# Substitutions in an antibody Fv modelled against a bacterial cold shock protein

Target, a CspA-family cold shock protein: MVKGSVKNWNADRGYGFIISDEGDDIFVNANDLHISLQKRGLREGDRVKFDIKTDMKGDRAVNVRLDV

Starting Fv: VH: QVQLVQSGAEVKKTGSSVKVSCKASGYTSDLLYFHWVRQAPGQALEWMGHFLVIADEAKYNDKFKGRVTLTVDRSMSTAYMELSSLRSEDTAMYYCKTIEGNDVYWGQGTMVTVSS VL: DIVMTQSPDSLAVSLGERATINCKSSQSLYKSLTKKIHLTWYQQKPGQPPKLLIYWADELASGVPDRFSGSGSGTDFTLTISSLQAEDVAVYYCQNSRILPITFGQGTKVEIK

Binder residues carry the prefix H: (heavy) or L: (light) and are numbered sequentially along each chain; unprefixed residues belong to the target. All structures and effects on binding were computed, not measured.

The site lay mostly on the target's β-strands. In the starting model, CDR-H1 and CDR-H2 covered an aromatic patch formed by Y15, F17 and F27. CDR-H3 and the light chain surrounded the loop bearing M56, while CDR-L1 reached V2, I52 and the acidic residues D24 and D59.

## The aromatic patch and the CDR-L1 edge

Mutant 1 combined L to M at position H:31 with S to N at position L:32. The leucine had rested against F27 and K57, and the serine had grazed E22. Predicted affinity increased, and this became the running best. H:M31 kept both contacts and added G58, while L:N32 hydrogen-bonded to E22. Longer reach at either position could have accounted for the gain.

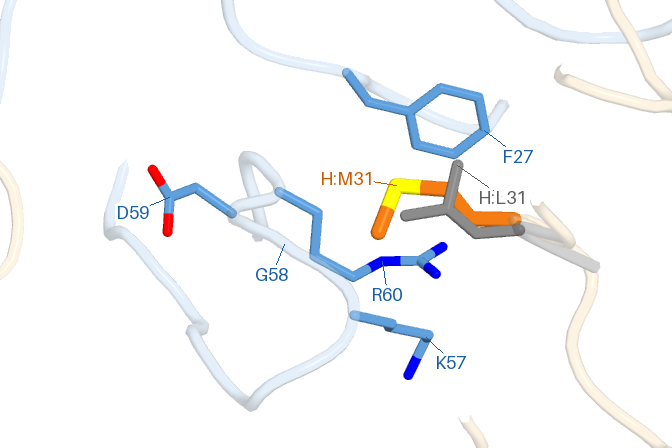
L to M at position H:31 beside F27, K57, G58, D59 and R60, with the old side chain gray, the new one orange and target residues blue. In every panel, a dashed line is a polar contact in that particular model; only those that persist from model to model count as bonds in the text.

Mutant 2 carried D to E at position H:30, L to Y at position H:52 and K to T at position L:31. H:D30, though near the like-charged D32, had formed a hydrogen bond with N29 and a salt bridge with R60. H:L52 had touched F17, and L:K31 had paired with D59. The combination was computed to be strongly unfavorable and was discarded. No reliable binding geometry emerged; disrupted salt bridges or crowding at F17 were possible causes.

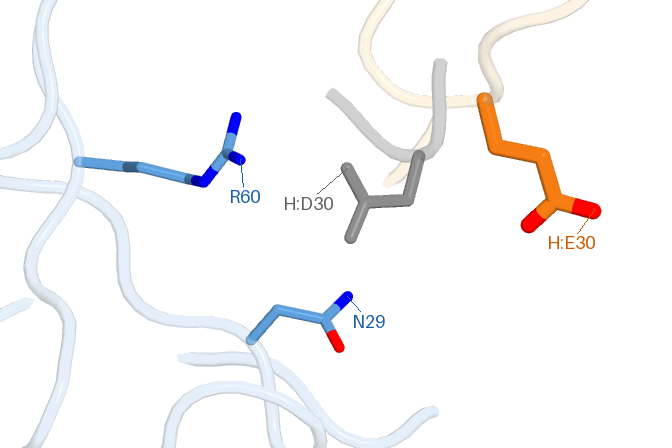
D to E at position H:30, with N29 and R60.

Mutant 3 changed K to I at position L:36, where the lysine had no persistent target contact. Predicted affinity rose, and the substitution was carried forward. L:I36 lay against T54, whose methyl group probably suited a nonpolar neighbor. Nearby, L:K31 gained contact with D24, while L:T34 left T54 and L:N32 lost its hydrogen bond to E22.

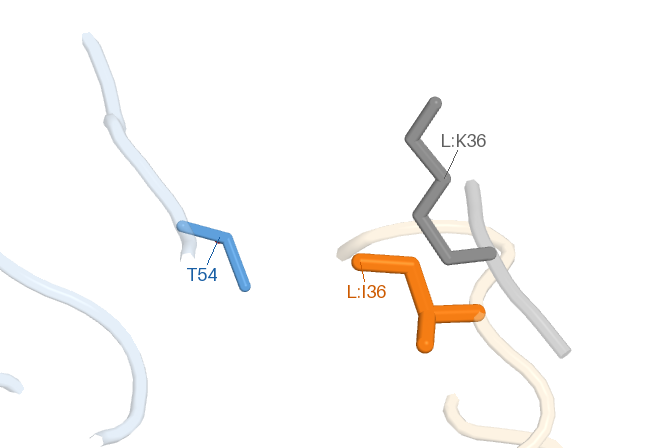
K to I at position L:36, with T54.

## The M56 loop and the surrounding light-chain surface

Mutant 4 paired K to R at position L:31 with Y to D at position L:55. The lysine had contacted D24 and formed a salt bridge with D59; the framework tyrosine had flanked M56. Predicted affinity fell sharply, leaving the running best unchanged. The complex could not be modelled with confidence. A carboxylate would be a poor partner for methionine, but its effect could not be separated from the arginine's.

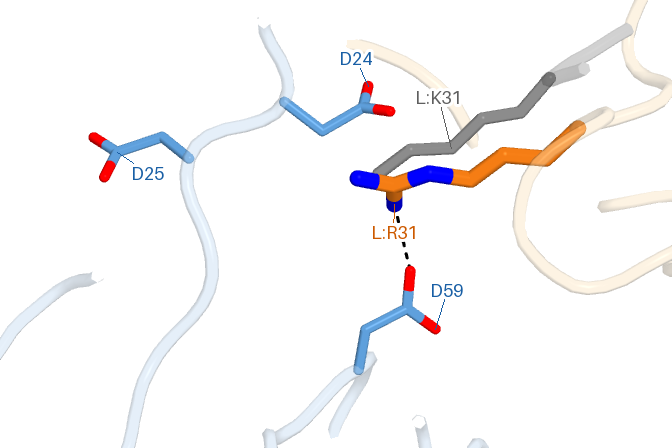
K to R at position L:31, with D24, D25 and D59.

Mutant 5 introduced Y to L at position L:30 and E to K at position L:59, neither of which had steadily engaged the target. Predicted affinity was essentially unchanged, and the pair was not kept. The new residues also made no lasting contacts, which probably explained the tolerance.

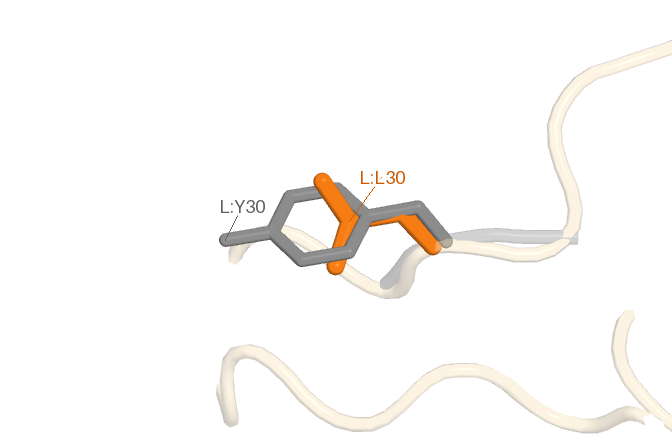
Y to L at position L:30, with no target residue near enough to draw.

In mutant 6, the substitution was G to A at position H:101, whose backbone had hydrogen-bonded to that of M56. It was computed to be about neutral, and the running best stood. Alanine lacked that bond and only brushed D55, M56 and K57, suggesting that the bond was worth little or that these light contacts offset its loss.

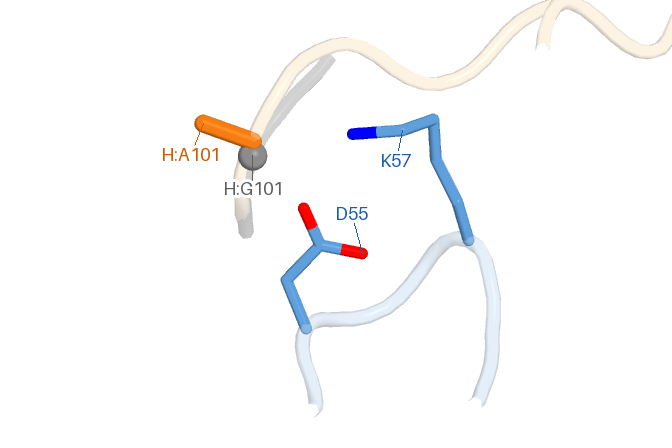
G to A at position H:101, with D55 and K57.

Mutant 7 combined G to K at position H:101, N to L at position H:102 and Y to I at position L:55. Both heavy-chain residues had hydrogen-bonded to the M56 backbone. H:N102 had also lain against D55 and M56, and L:Y55 against M56. The set was predicted to destabilize the complex severely and was dropped. No dependable pose was found, perhaps because several walls of the pocket around M56 had changed at once.

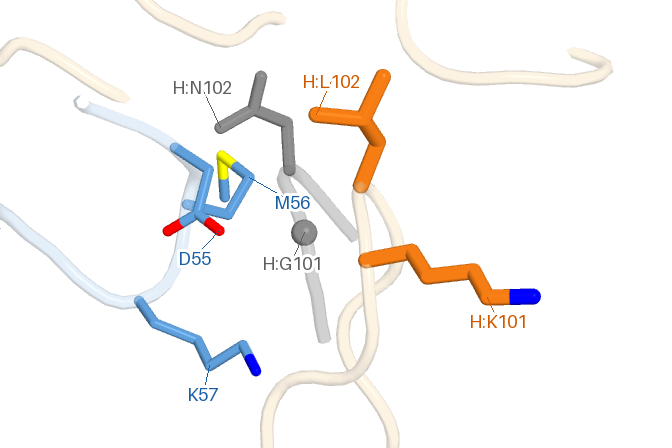
G to K at position H:101 and N to L at position H:102, with D55, M56 and K57.

Mutant 8 carried only E to K at position L:59, a site without stable target contact. Predicted affinity stayed about level, and the running best was retained. Lysine likewise found no partner, so the charge here appeared to matter little.

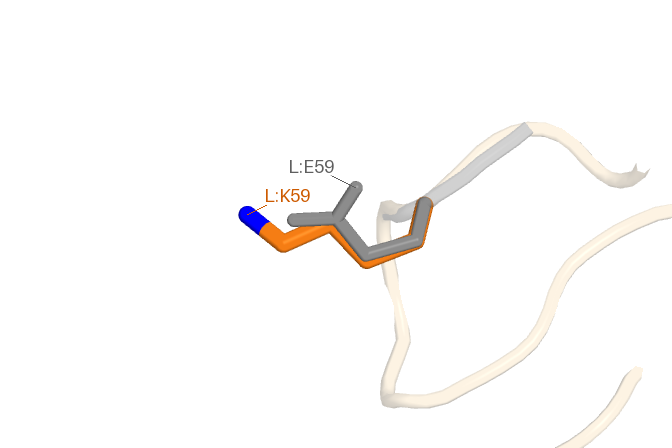
E to K at position L:59, with no target residue within drawing range.

Mutant 9 changed R to S at position L:98, where arginine had made glancing contact with D24. It was expected to be a weaker binder and was set aside. Serine had no steady contact, and the packing of H:S29 on K57 and L:K31 on D24 disappeared. A long, positive side chain near D24 may have helped even without close pairing.

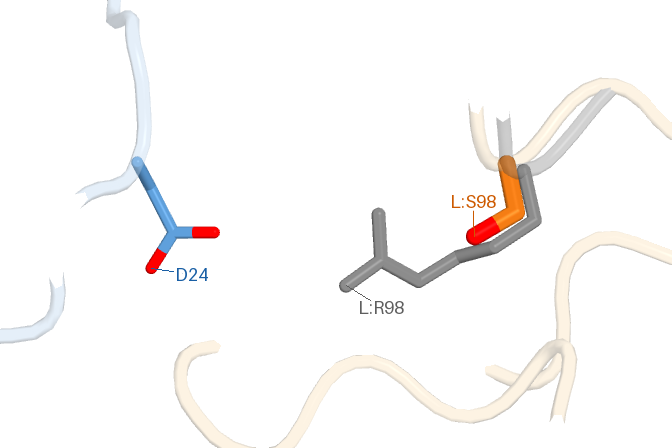
R to S at position L:98, with D24.

Mutant 10 brought together L to F at position H:32, G to A at position H:101 and E to K at position L:59. Of the old residues, only the glycine had consistently engaged the target, through its backbone bond to M56. The combination was predicted to stabilize the complex and became the running best.

H:A101 skimmed D55, M56 and K57, while H:F32 and L:K59 had no stable contacts. Elsewhere, L:R98 formed a salt bridge with D24, H:D30 met F27 and was no longer close to D32, and H:S29 left K57. Because the other two substitutions had been neutral singly, an indirect effect of H:F32 was plausible, although it was never tested alone.

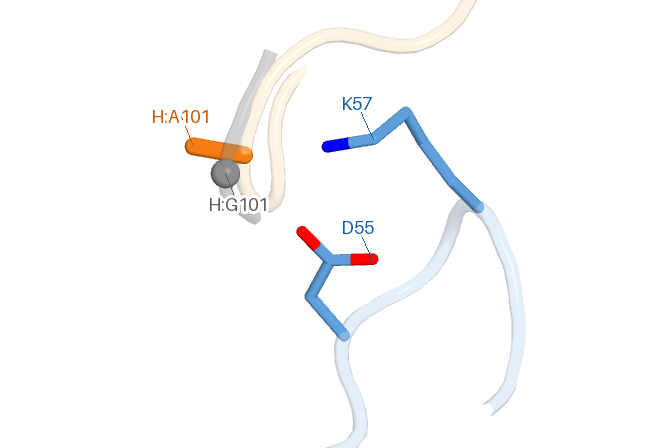
G to A at position H:101, beside D55 and K57.

## CDR-H2 and contacts across the site

Mutant 11 comprised I to Q at position H:54, T to G at position L:40 and R to G at position L:98. The isoleucine had covered Y15 and F27, with a backbone hydrogen bond to R13. The threonine had grazed M56, and the arginine had paired with D24. Predicted affinity decreased greatly, and none was kept.

Glutamine preserved the isoleucine's contacts, but neither glycine engaged the target. Heavy-chain packing shifted around the aromatic patch, and H:N102 lost its hydrogen bond to M56. The missing salt bridge and a polar amide against the rings may both have contributed.

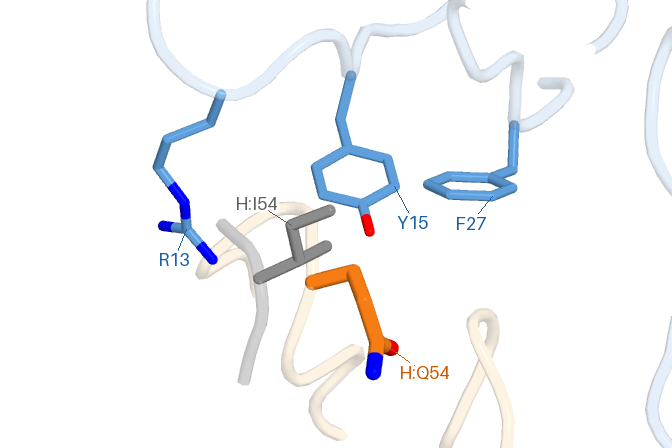
I to Q at position H:54, with R13, Y15 and F27.

Mutant 12 changed L to N at position L:33, which had nestled against V2, D24 and I52. This was computed to be unfavorable, so leucine stayed. Asparagine touched V2, E22 and I52, and L:T34 gained contact with I52. The amide was probably a poorer match for the aliphatic V2 and I52.

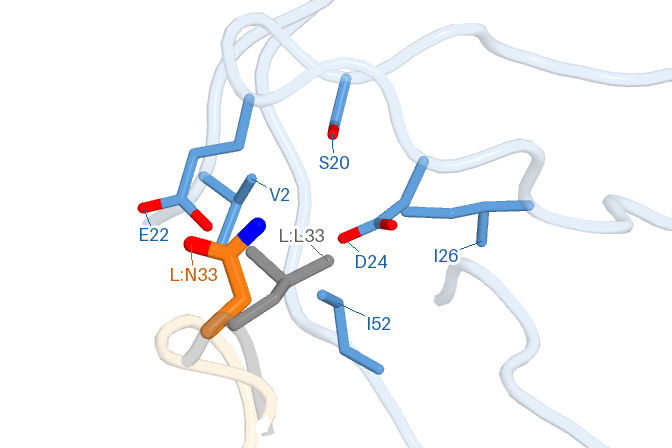
L to N at position L:33, with V2, S20, E22, D24, I26 and I52.

Mutant 13 carried L to G at position H:52, I to T at position H:54 and D to L at position H:56. H:L52 had contacted F17, H:I54 had engaged R13, Y15 and F27, and H:D56 had lightly touched R13. The mutant was expected to be a much weaker binder and was rejected. H:G52 and H:L56 made no lasting contacts, although H:A55 reached F17. H:T54 stayed on Y15 and F27, with a backbone hydrogen bond now to Y15. Reduced nonpolar cover over the rings was a likely cause.

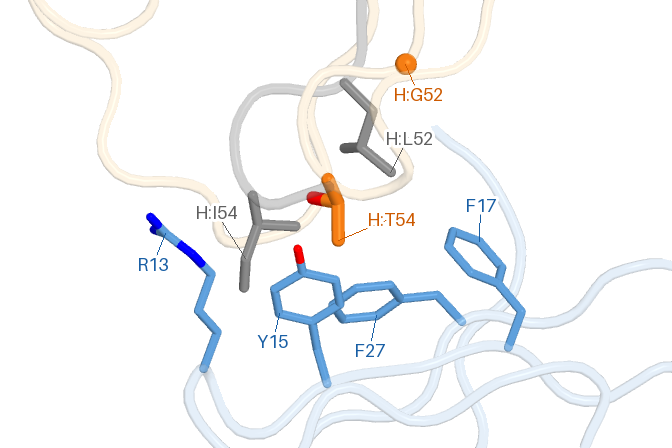
I to T at position H:54 and L to G at position H:52, with R13, Y15, F17 and F27.

Mutant 14 made the single substitution I to F at position H:54, again replacing the residue that met R13, Y15 and F27. Predicted affinity fell steeply, and isoleucine was retained. Phenylalanine kept the same partners, while H:V104 lost contact with M56. The local contacts did not explain so large an effect; the bulkier ring may have altered how the Fv was seated.

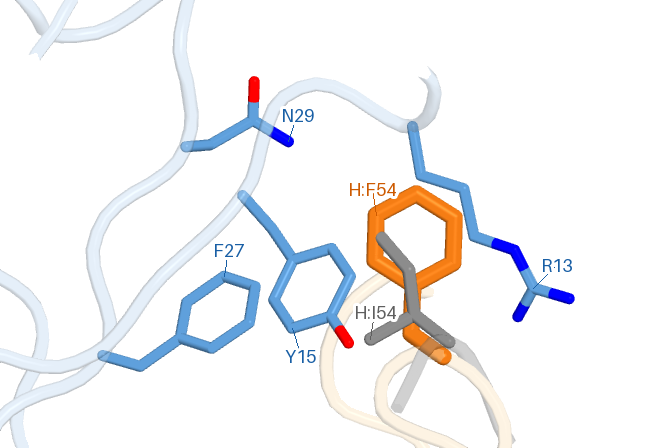
I to F at position H:54, with R13, Y15, F27 and N29.

Mutant 15 reverted A to G at position H:101, where alanine had brushed D55, M56 and K57. No appreciable change in affinity was predicted, so alanine remained. Glycine restored the backbone hydrogen bond to M56, again suggesting that this bond brought little net benefit.

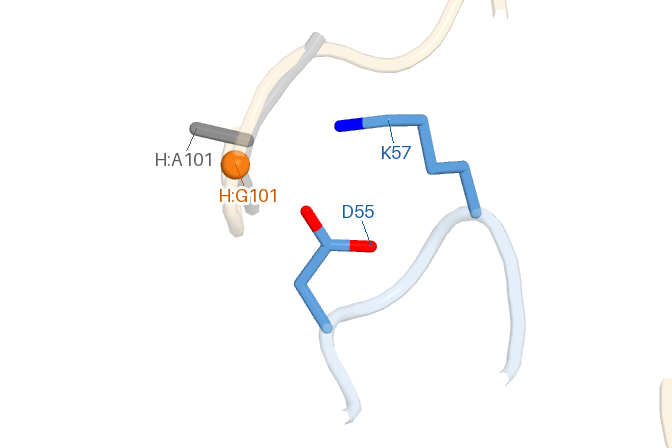
A to G at position H:101, with D55 and K57.

Mutant 16 combined A to E at position H:55, D to T at position H:56 and R to L at position L:98. These residues had, respectively, leaned on Y15, grazed R13 and formed the salt bridge with D24. The set was computed to be highly unfavorable and was not adopted. H:E55 hydrogen-bonded to Y15 and contacted both Y15 and F17, H:I54 gained a backbone hydrogen bond to Y15, and H:T56 still grazed R13. L:L98 had no steady partner. Losing the salt bridge, or placing a charge against the rings, may have outweighed the added bonds.

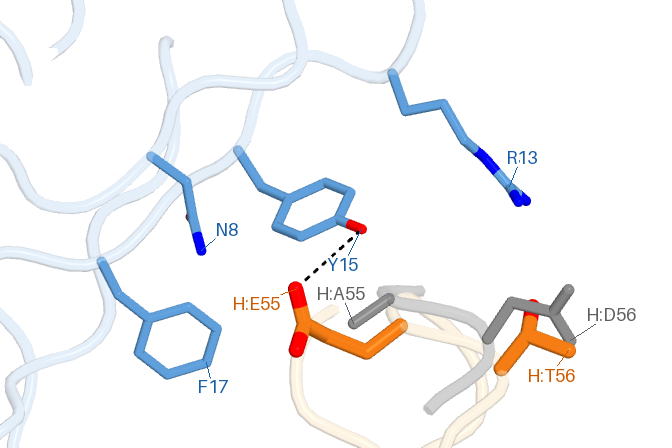
A to E at position H:55 and D to T at position H:56, with N8, R13, Y15 and F17.

## The whole interface

Mutant 10 was the best design overall and was expected to be a much stronger binder than the starting Fv. Its new residues were H:M31, H:F32, H:A101, L:N32, L:I36 and L:K59.

Final Fv: VH: QVQLVQSGAEVKKTGSSVKVSCKASGYTSDMFYFHWVRQAPGQALEWMGHFLVIADEAKYNDKFKGRVTLTVDRSMSTAYMELSSLRSEDTAMYYCKTIEANDVYWGQGTMVTVSS VL: DIVMTQSPDSLAVSLGERATINCKSSQSLYKNLTKIIHLTWYQQKPGQPPKLLIYWADKLASGVPDRFSGSGSGTDFTLTISSLQAEDVAVYYCQNSRILPITFGQGTKVEIK

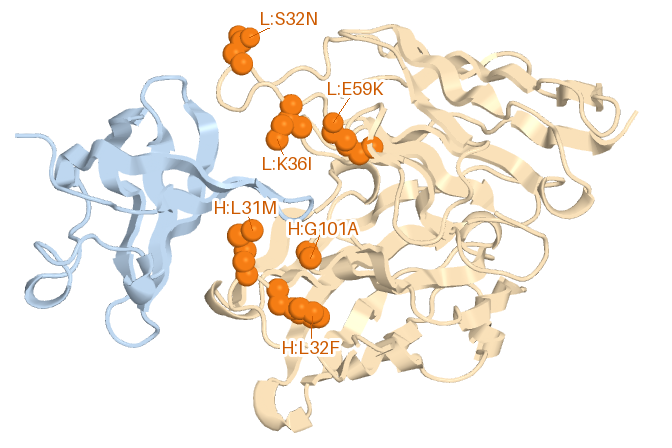
The final complex, with the target pale blue, the binder pale orange and side chains that differ from the start as orange spheres.

The predictions favored nonpolar, nonaromatic side chains over the aromatic patch: H:M31, H:L52, H:I54 and H:A55. Around M56, the preferred model retained H:I99, H:V104, L:L52 and L:Y55, with H:N102 bonding to the target backbone and L:W56 covering T54 and D55. Aliphatic residues were also favored at L:33, against V2 and I52, and at L:36, against T54. Complementary charges completed the interface, pairing H:D30 with R60, L:K31 with D59 and L:R98 with D24. Glycine or alanine served at H:101, and either charge at L:59.

Single substitutions argued against phenylalanine at H:54, asparagine at L:33 and serine at L:98. With less certainty about individual residues, the predictions also disfavored combinations that altered the salt bridges, rebuilt the M56 pocket or made the cover over the aromatic patch more polar.